# Redesigning a minibinder against a Pectobacterium DUF1436 protein

The target was a DUF1436 domain-containing protein from Pectobacterium.

Target sequence: MKIYDAIIYEYNDKYFIIQRSRQDKSQAESPSENVALAAALPTNVDITTLGKEALTAIDNYGVVDPAYDPWELKELRKQLCGWVGARSYTGLIKNCRIVLLYKDFDEEKIKVIPFDN

Starting binder sequence: SNEVTEIPADSNPETAVAAQLRRDIQQQWDRQRRRGRERDEDEDEEDEREDREEREDALEDRFERFEFDRLRGYMHRIERQPLREYRRRR

Computed backbone of the complex, before any changes:
Amino acid sequence: MKIYDAIIYEYNDKYFIIQRSRQDKSQAESPSENVALAAALPTNVDITTLGKEALTAIDNYGVVDPAYDPWELKELRKQLCGWVGARSYTGLIKNCRIVLLYKDFDEEKIKVIPFDN
Amino acid sequence: SNEVTEIPADSNPETAVAAQLRRDIQQQWDRQRRRGRERDEDEDEEDEREDREEREDALEDRFERFEFDRLRGYMHRIERQPLREYRRRR
């Protein structure tokens, strides 16, 4: 069973679409890890462009190898802050909105999962 | 409190995903504004350096727990295997 995802941060009037990969490819249940900034779009972007970029990020799941081991949380958070232009991870989390896009390949279903940060 | 939304199979996924993404973000924005804006101003009386560092660590732990808890509940429903074994890695 394969589950692909992508995560979207809305921060500072932009959508940042983050491409992800599985931390441990030998374990289908292992968590995903942020690996690339797929797109940075203004929040007034047209709906078709937003949807296309988000689905493209899911389609590219696993294409980029993680730069860090999963326990290197400070490095992963600094990477994310650099992509979105936040000065600190805490400042980002306090001032952003987060949605996870999830695709189940067996059922070919897409789900949208908002986070309560 | 936030609800998982499944995109209908007979919909245009580009349009449906984007519309739902915007709806979810607006709802989060409304919730955060009602709860969080004024409390942030009330917290500036604390020892800023030490309390800020502890708060940053606690918020980072909360976010990680939140992400795993939401994904764990969802994966349990989909894959019937709990993700709690992954959380216990050190």

All structures and outcomes were computed, not measured, with each effect judged by comparing predicted interfaces.

## Round 1

The binder changes were Thr5 to Asn, Ile7 to Met, Gln20 to Arg and Arg22 to Lys. Thr5 and Ile7 had paired backbones with target Val112 and Ile110, Gln20 had touched Val112, and Arg22 had hydrogen-bonded to target Tyr15 and the Thr43 and Val45 backbones.

Predicted affinity was far lower, so the starting binder remained the working design. The variant could not be placed reliably. Lysine may have been unable to reproduce arginine's several hydrogen bonds, but no change was tested alone.

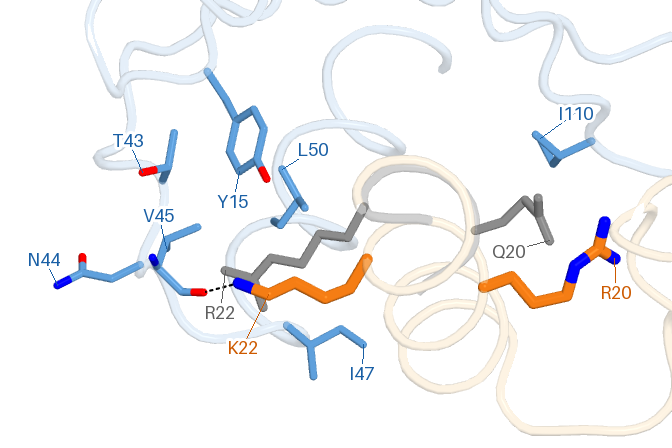
Arg22 to Lys and Gln20 to Arg (old side chains gray, new orange), with target Tyr15, Thr43, Val45 and Ile110 (blue). These views use one predicted model apiece and draw its polar contacts as dashes; the description keeps to bonds found in a majority of the models.

## Round 2

Binder Gln32, which had hydrogen-bonded to target Arg97, Asn117 and the Cys96 backbone, changed to Phe. The calculation disfavored this, and glutamine stayed. Phe32 found no lasting contact, probably because its ring could not replace the amide's hydrogen bonds.

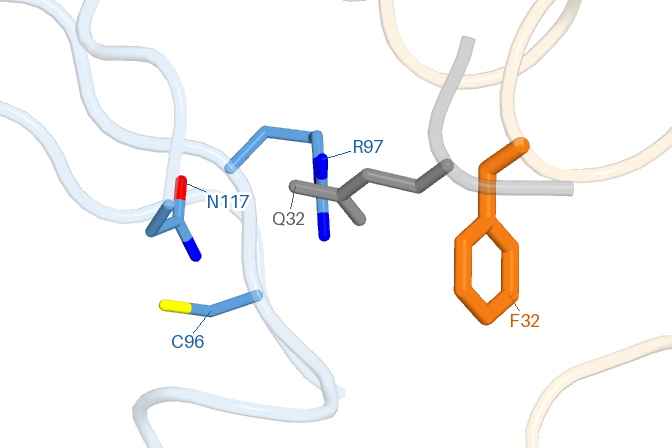
Gln32 to Phe, with target Cys96, Arg97 and Asn117.

## Round 3

This round combined Leu21 to Ile, Gln28 to Val, Asp47 to Glu and Glu67 to His. Leu21 had touched target Ile8 and Val99, while Gln28 had lain against target Arg97 and Pro114 and hydrogen-bonded to the Ile98 backbone. Asp47 had lacked a partner, and Glu67 had grazed target Phe115.

The set was predicted to strengthen binding and entered the working design. In a shifted pose, Ile21 kept target Ile8, Val28 kept the packing without the hydrogen bond, His67 met target Asn117, and Glu47 remained free. Compact, branched side chains may have suited the target's strands, though the credit could not be divided.

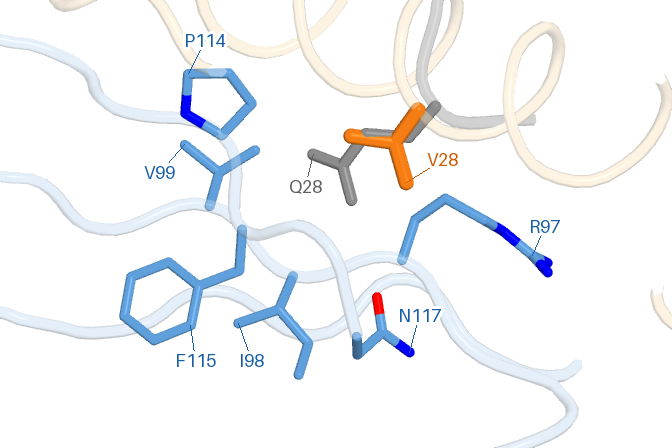
Gln28 to Val, with target Arg97, Ile98 and Pro114.

## Round 4

The changes were Gln20 to Met, Glu60 to Leu, Glu64 to Ser and Gln81 to Leu. Gln20 had touched target Val112, Glu60 had hydrogen-bonded to target Thr90, Glu64 had formed a salt bridge with target Arg77, and Gln81 had been free.

A large predicted loss ruled out the set. Met20 retained its contact, Leu60 moved to target Phe115, and Ser64 disengaged. Losing two polar interactions from the second helix may have contributed.

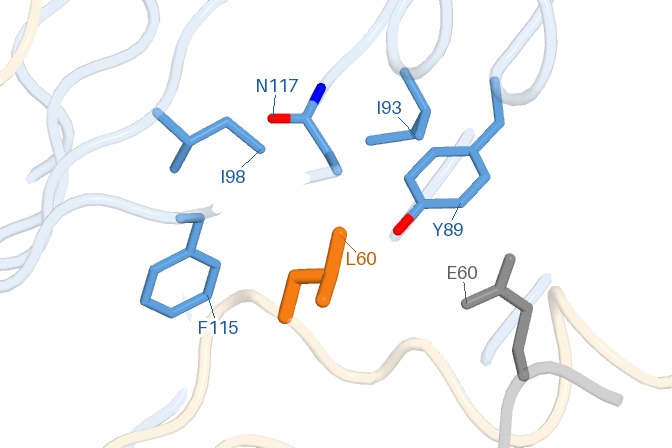
Glu60 to Leu, with target Tyr89, Ile93 and Phe115 and the old binder overlaid on the new pose.

## Round 5

Gln20 to Ser came with Asp24 to Glu, Gln32 to Glu and Phe68 to Leu. Gln20 had contacted target Val112, Asp24 target Pro114, and Gln32 target Cys96 and Arg97; Phe68 had lacked a stable partner.

The combination was computed to be strongly unfavorable and was dropped. No dependable pose emerged. Glutamate at position 32 could not donate glutamine's hydrogen bond to the target backbone, one possible cause among several.

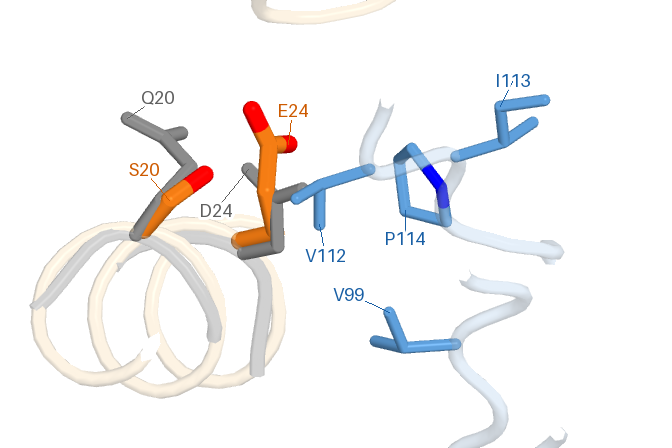
Asp24 to Glu and Gln20 to Ser, with target Val99, Val112 and Pro114.

## Round 6

Binder Glu79, which had brushed target Ile3 and Tyr102, changed to Tyr. Predicted affinity was essentially unchanged, so glutamate stayed. Tyr79 packed against target Ile3 and Asp5 and hydrogen-bonded to the latter, yet these added contacts brought no evident benefit.

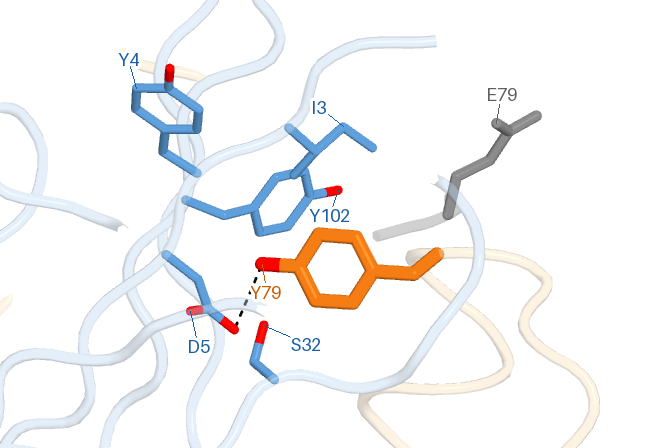
Glu79 to Tyr, with target Ile3, Asp5 and Tyr102 and the old binder overlaid.

## Round 7

Ala18 to Leu altered a first-helix residue nestled against target Ile47 and Leu50. It was predicted to weaken binding sharply and was discarded. The binder no longer adopted a credible pose, suggesting that this hydrophobic spot had room for a methyl group but not for leucine.

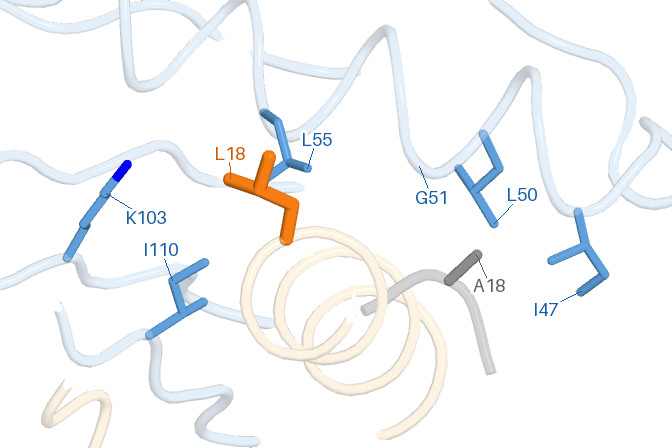
Ala18 to Leu, overlaid on the earlier pose, with target Ile47, Leu50 and Gly51.

## Round 8

Binder Glu85, in glancing contact with target Pro31, changed to Leu. The calculation was indifferent, and the working design stood. Leu85 made no persistent contact, so its hydrophobic surface apparently went unused.

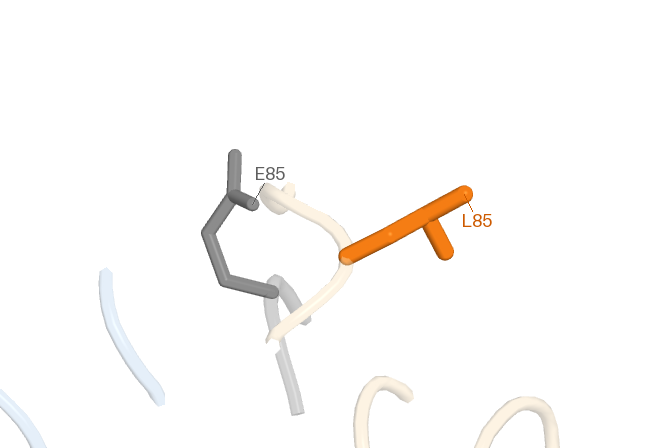
Glu85 to Leu, with the old binder overlaid and no target residue close enough to draw.

## Round 9

Tyr86 to Arg replaced a second-helix residue that then had no regular target partner. Predicted affinity held level, and tyrosine was retained. Arg86 found no partner either, which probably explained the tolerance.

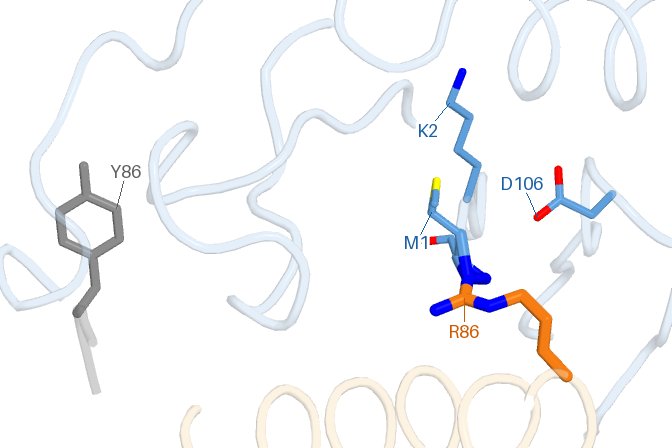
Tyr86 to Arg, with target Met1, Lys2 and Asp106 and the old binder overlaid.

## Round 10

The changes were Asp24 to Gly, Arg31 to Lys, Glu38 to Gln and Glu85 to Asp. Asp24 had rested on target Pro114; the others had only skimmed target Asp116, Asn95 and Pro31, respectively.

The set was heavily disfavored by the calculation and was abandoned. Gly24 scarcely reached the target, and the other three lost touch. Glycine may have removed packing and loosened the first helix, although its effect was not isolated.

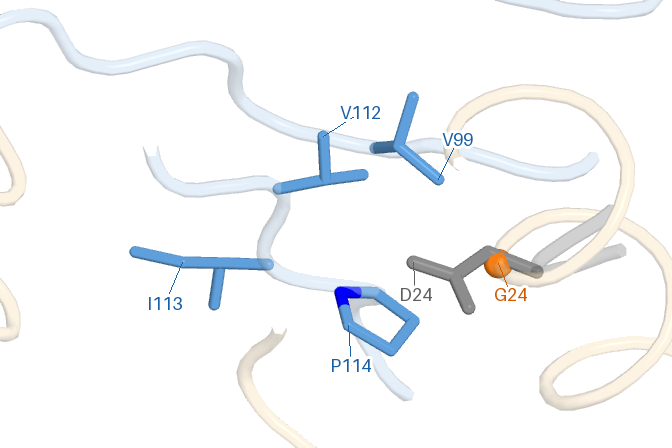
Asp24 to Gly, with target Val99 and Pro114.

## Round 11

Binder Glu85, still grazing target Pro31, changed to Phe. There was neither a predicted gain nor a loss, and glutamate remained. The ring lay against target Pro31 and Pro70, contacts perhaps too peripheral to matter.

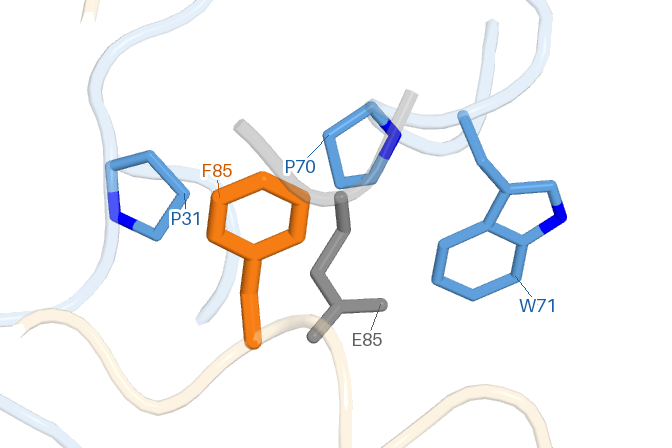
Glu85 to Phe, with target Pro31, Pro70 and Trp71 and the old binder overlaid.

## Round 12

Glu56 to Gly removed a second-helix side chain with no sustained target contact. The change was computed to be neutral and was not kept. Gly56 merely brushed target Arg77, suggesting that the position contributed little to the interface.

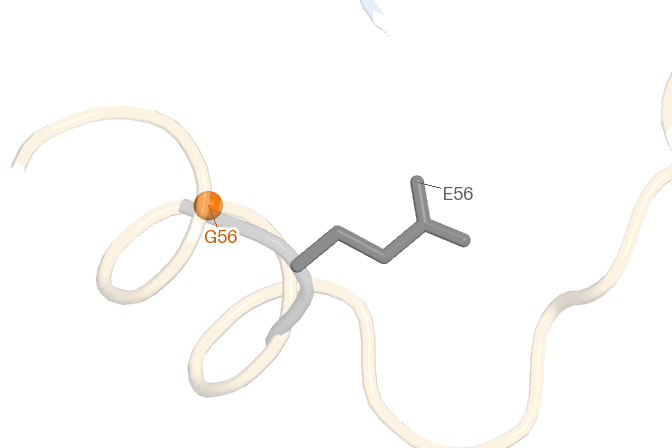
Glu56 to Gly, with the old binder overlaid and no target residue close enough to draw.

## Round 13

This round joined Glu53 to Tyr, Glu64 to Thr, Arg80 to Glu and Tyr86 to Glu. Only Glu64 had engaged the target, at Arg77 and Tyr89.

Predicted affinity stayed about the same, and the set was passed over. Tyr53 reached target Thr90, while the other three made no stable contact. Either the Glu64 salt bridge was dispensable or the new packing offset its loss.

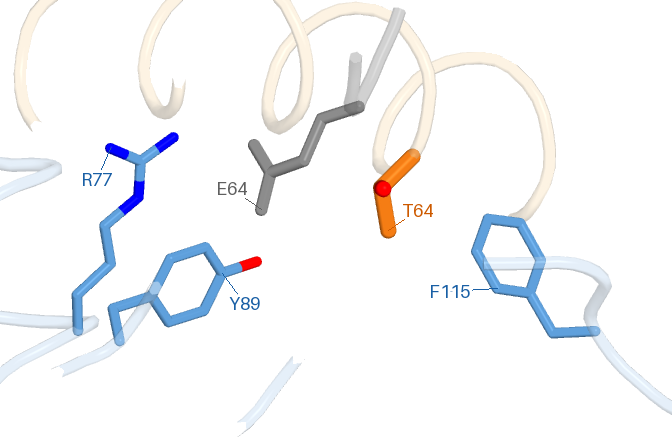
Glu64 to Thr, with target Arg77, Tyr89 and Phe115.

## Round 14

Binder Met75, which had leaned on target Tyr102, changed to Trp. The calculation showed no real preference, so methionine stayed. Trp75 only grazed target Pro31 in a shifted pose; the contacts did not explain why the lost packing was tolerated.

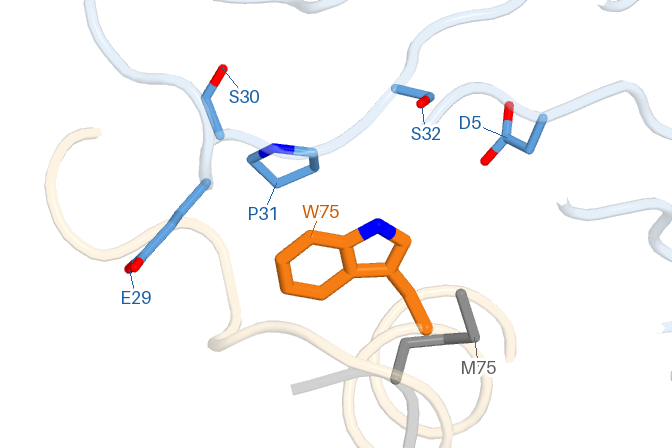
Met75 to Trp, with target Asp5, Glu29 and Pro31 and the old binder overlaid.

## Round 15

Pro82 to Arg replaced a second-helix residue with no consistent target contact. Predicted affinity was higher, and the change joined the working design. As the binder shifted, Arg82 packed against target Ile3 and formed salt bridges with target Asp104 and Glu107. Its long, positive side chain probably suited this acidic patch, and removing proline may also have steadied the helix.

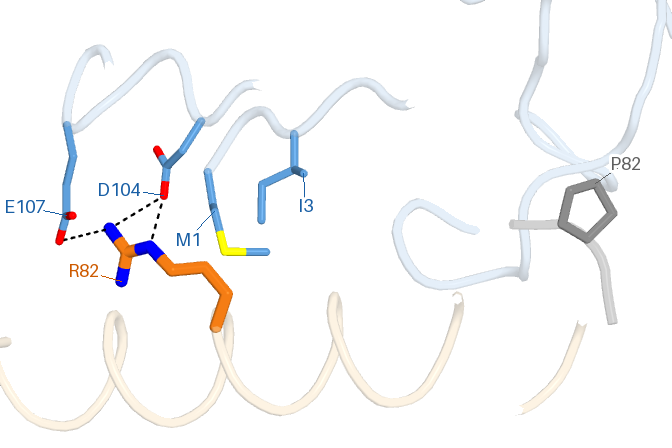
Pro82 to Arg, with target Ile3, Asp104 and Glu107 and the old binder overlaid.

## Round 16

The changes were Glu6 to Gly, Asp24 to Gly, Ile25 to Val and Arg31 to Tyr. Glu6 had formed a salt bridge with target Lys109, and Asp24 had touched target Val99 and Pro114. Ile25 had packed against target Glu10, Arg97 and Val99, while Arg31 had skimmed target Pro114 and Asp116.

A predicted loss left the working design unchanged. Tyr31 settled against target Asp116, but the salt bridge vanished, Gly24 made only faint contact, and Val25 lost target Val99. The three shortened side chains plausibly cost more than tyrosine added.

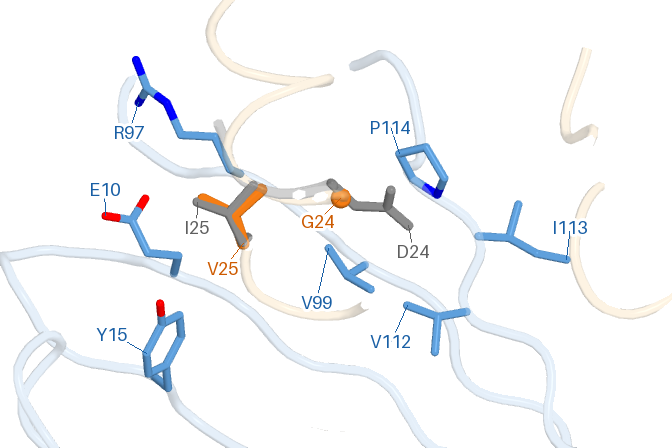
Ile25 to Val and Asp24 to Gly, with target Glu10, Arg97, Val99 and Pro114.

## The final design and what the target wanted

The best design came from round 15 and carried Leu21 to Ile, Gln28 to Val, Asp47 to Glu, Glu67 to His and Pro82 to Arg. Its predicted affinity was far higher than the starting binder's.

Final sequence: SNEVTEIPADSNPETAVAAQIRRDIQQVWDRQRRRGRERDEDEDEEEEREDREEREDALEDRFERFHFDRLRGYMHRIERQRLREYRRRR

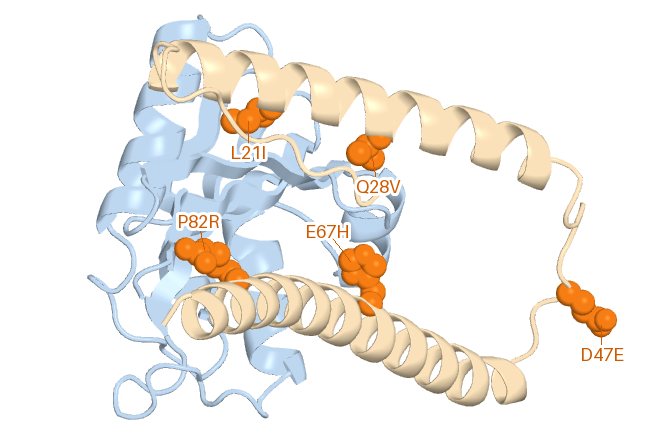
The final complex, with the target pale blue, the binder pale orange and side chains differing from the start as orange spheres.

The predictions favored a binder whose opening loop paired with the target strand at Ile110 and Val112, and whose first helix offered a small residue at 18 and a hydrogen-bonding amide at 32. They also favored arginine at binder position 82, facing target Asp104 and Glu107. Grouped changes gave less direct support for branched hydrophobic residues at binder positions 21, 25 and 28, and for keeping Gln20, Arg22 and Asp24.

The second helix contacted the target broadly, including at Arg77, Tyr89 and Phe115, but new aromatic rings at binder positions 75, 79 or 85 brought no predicted gain. The calculations argued against bulk at 18, an aromatic ring at 32 and, less certainly, glycine at 24.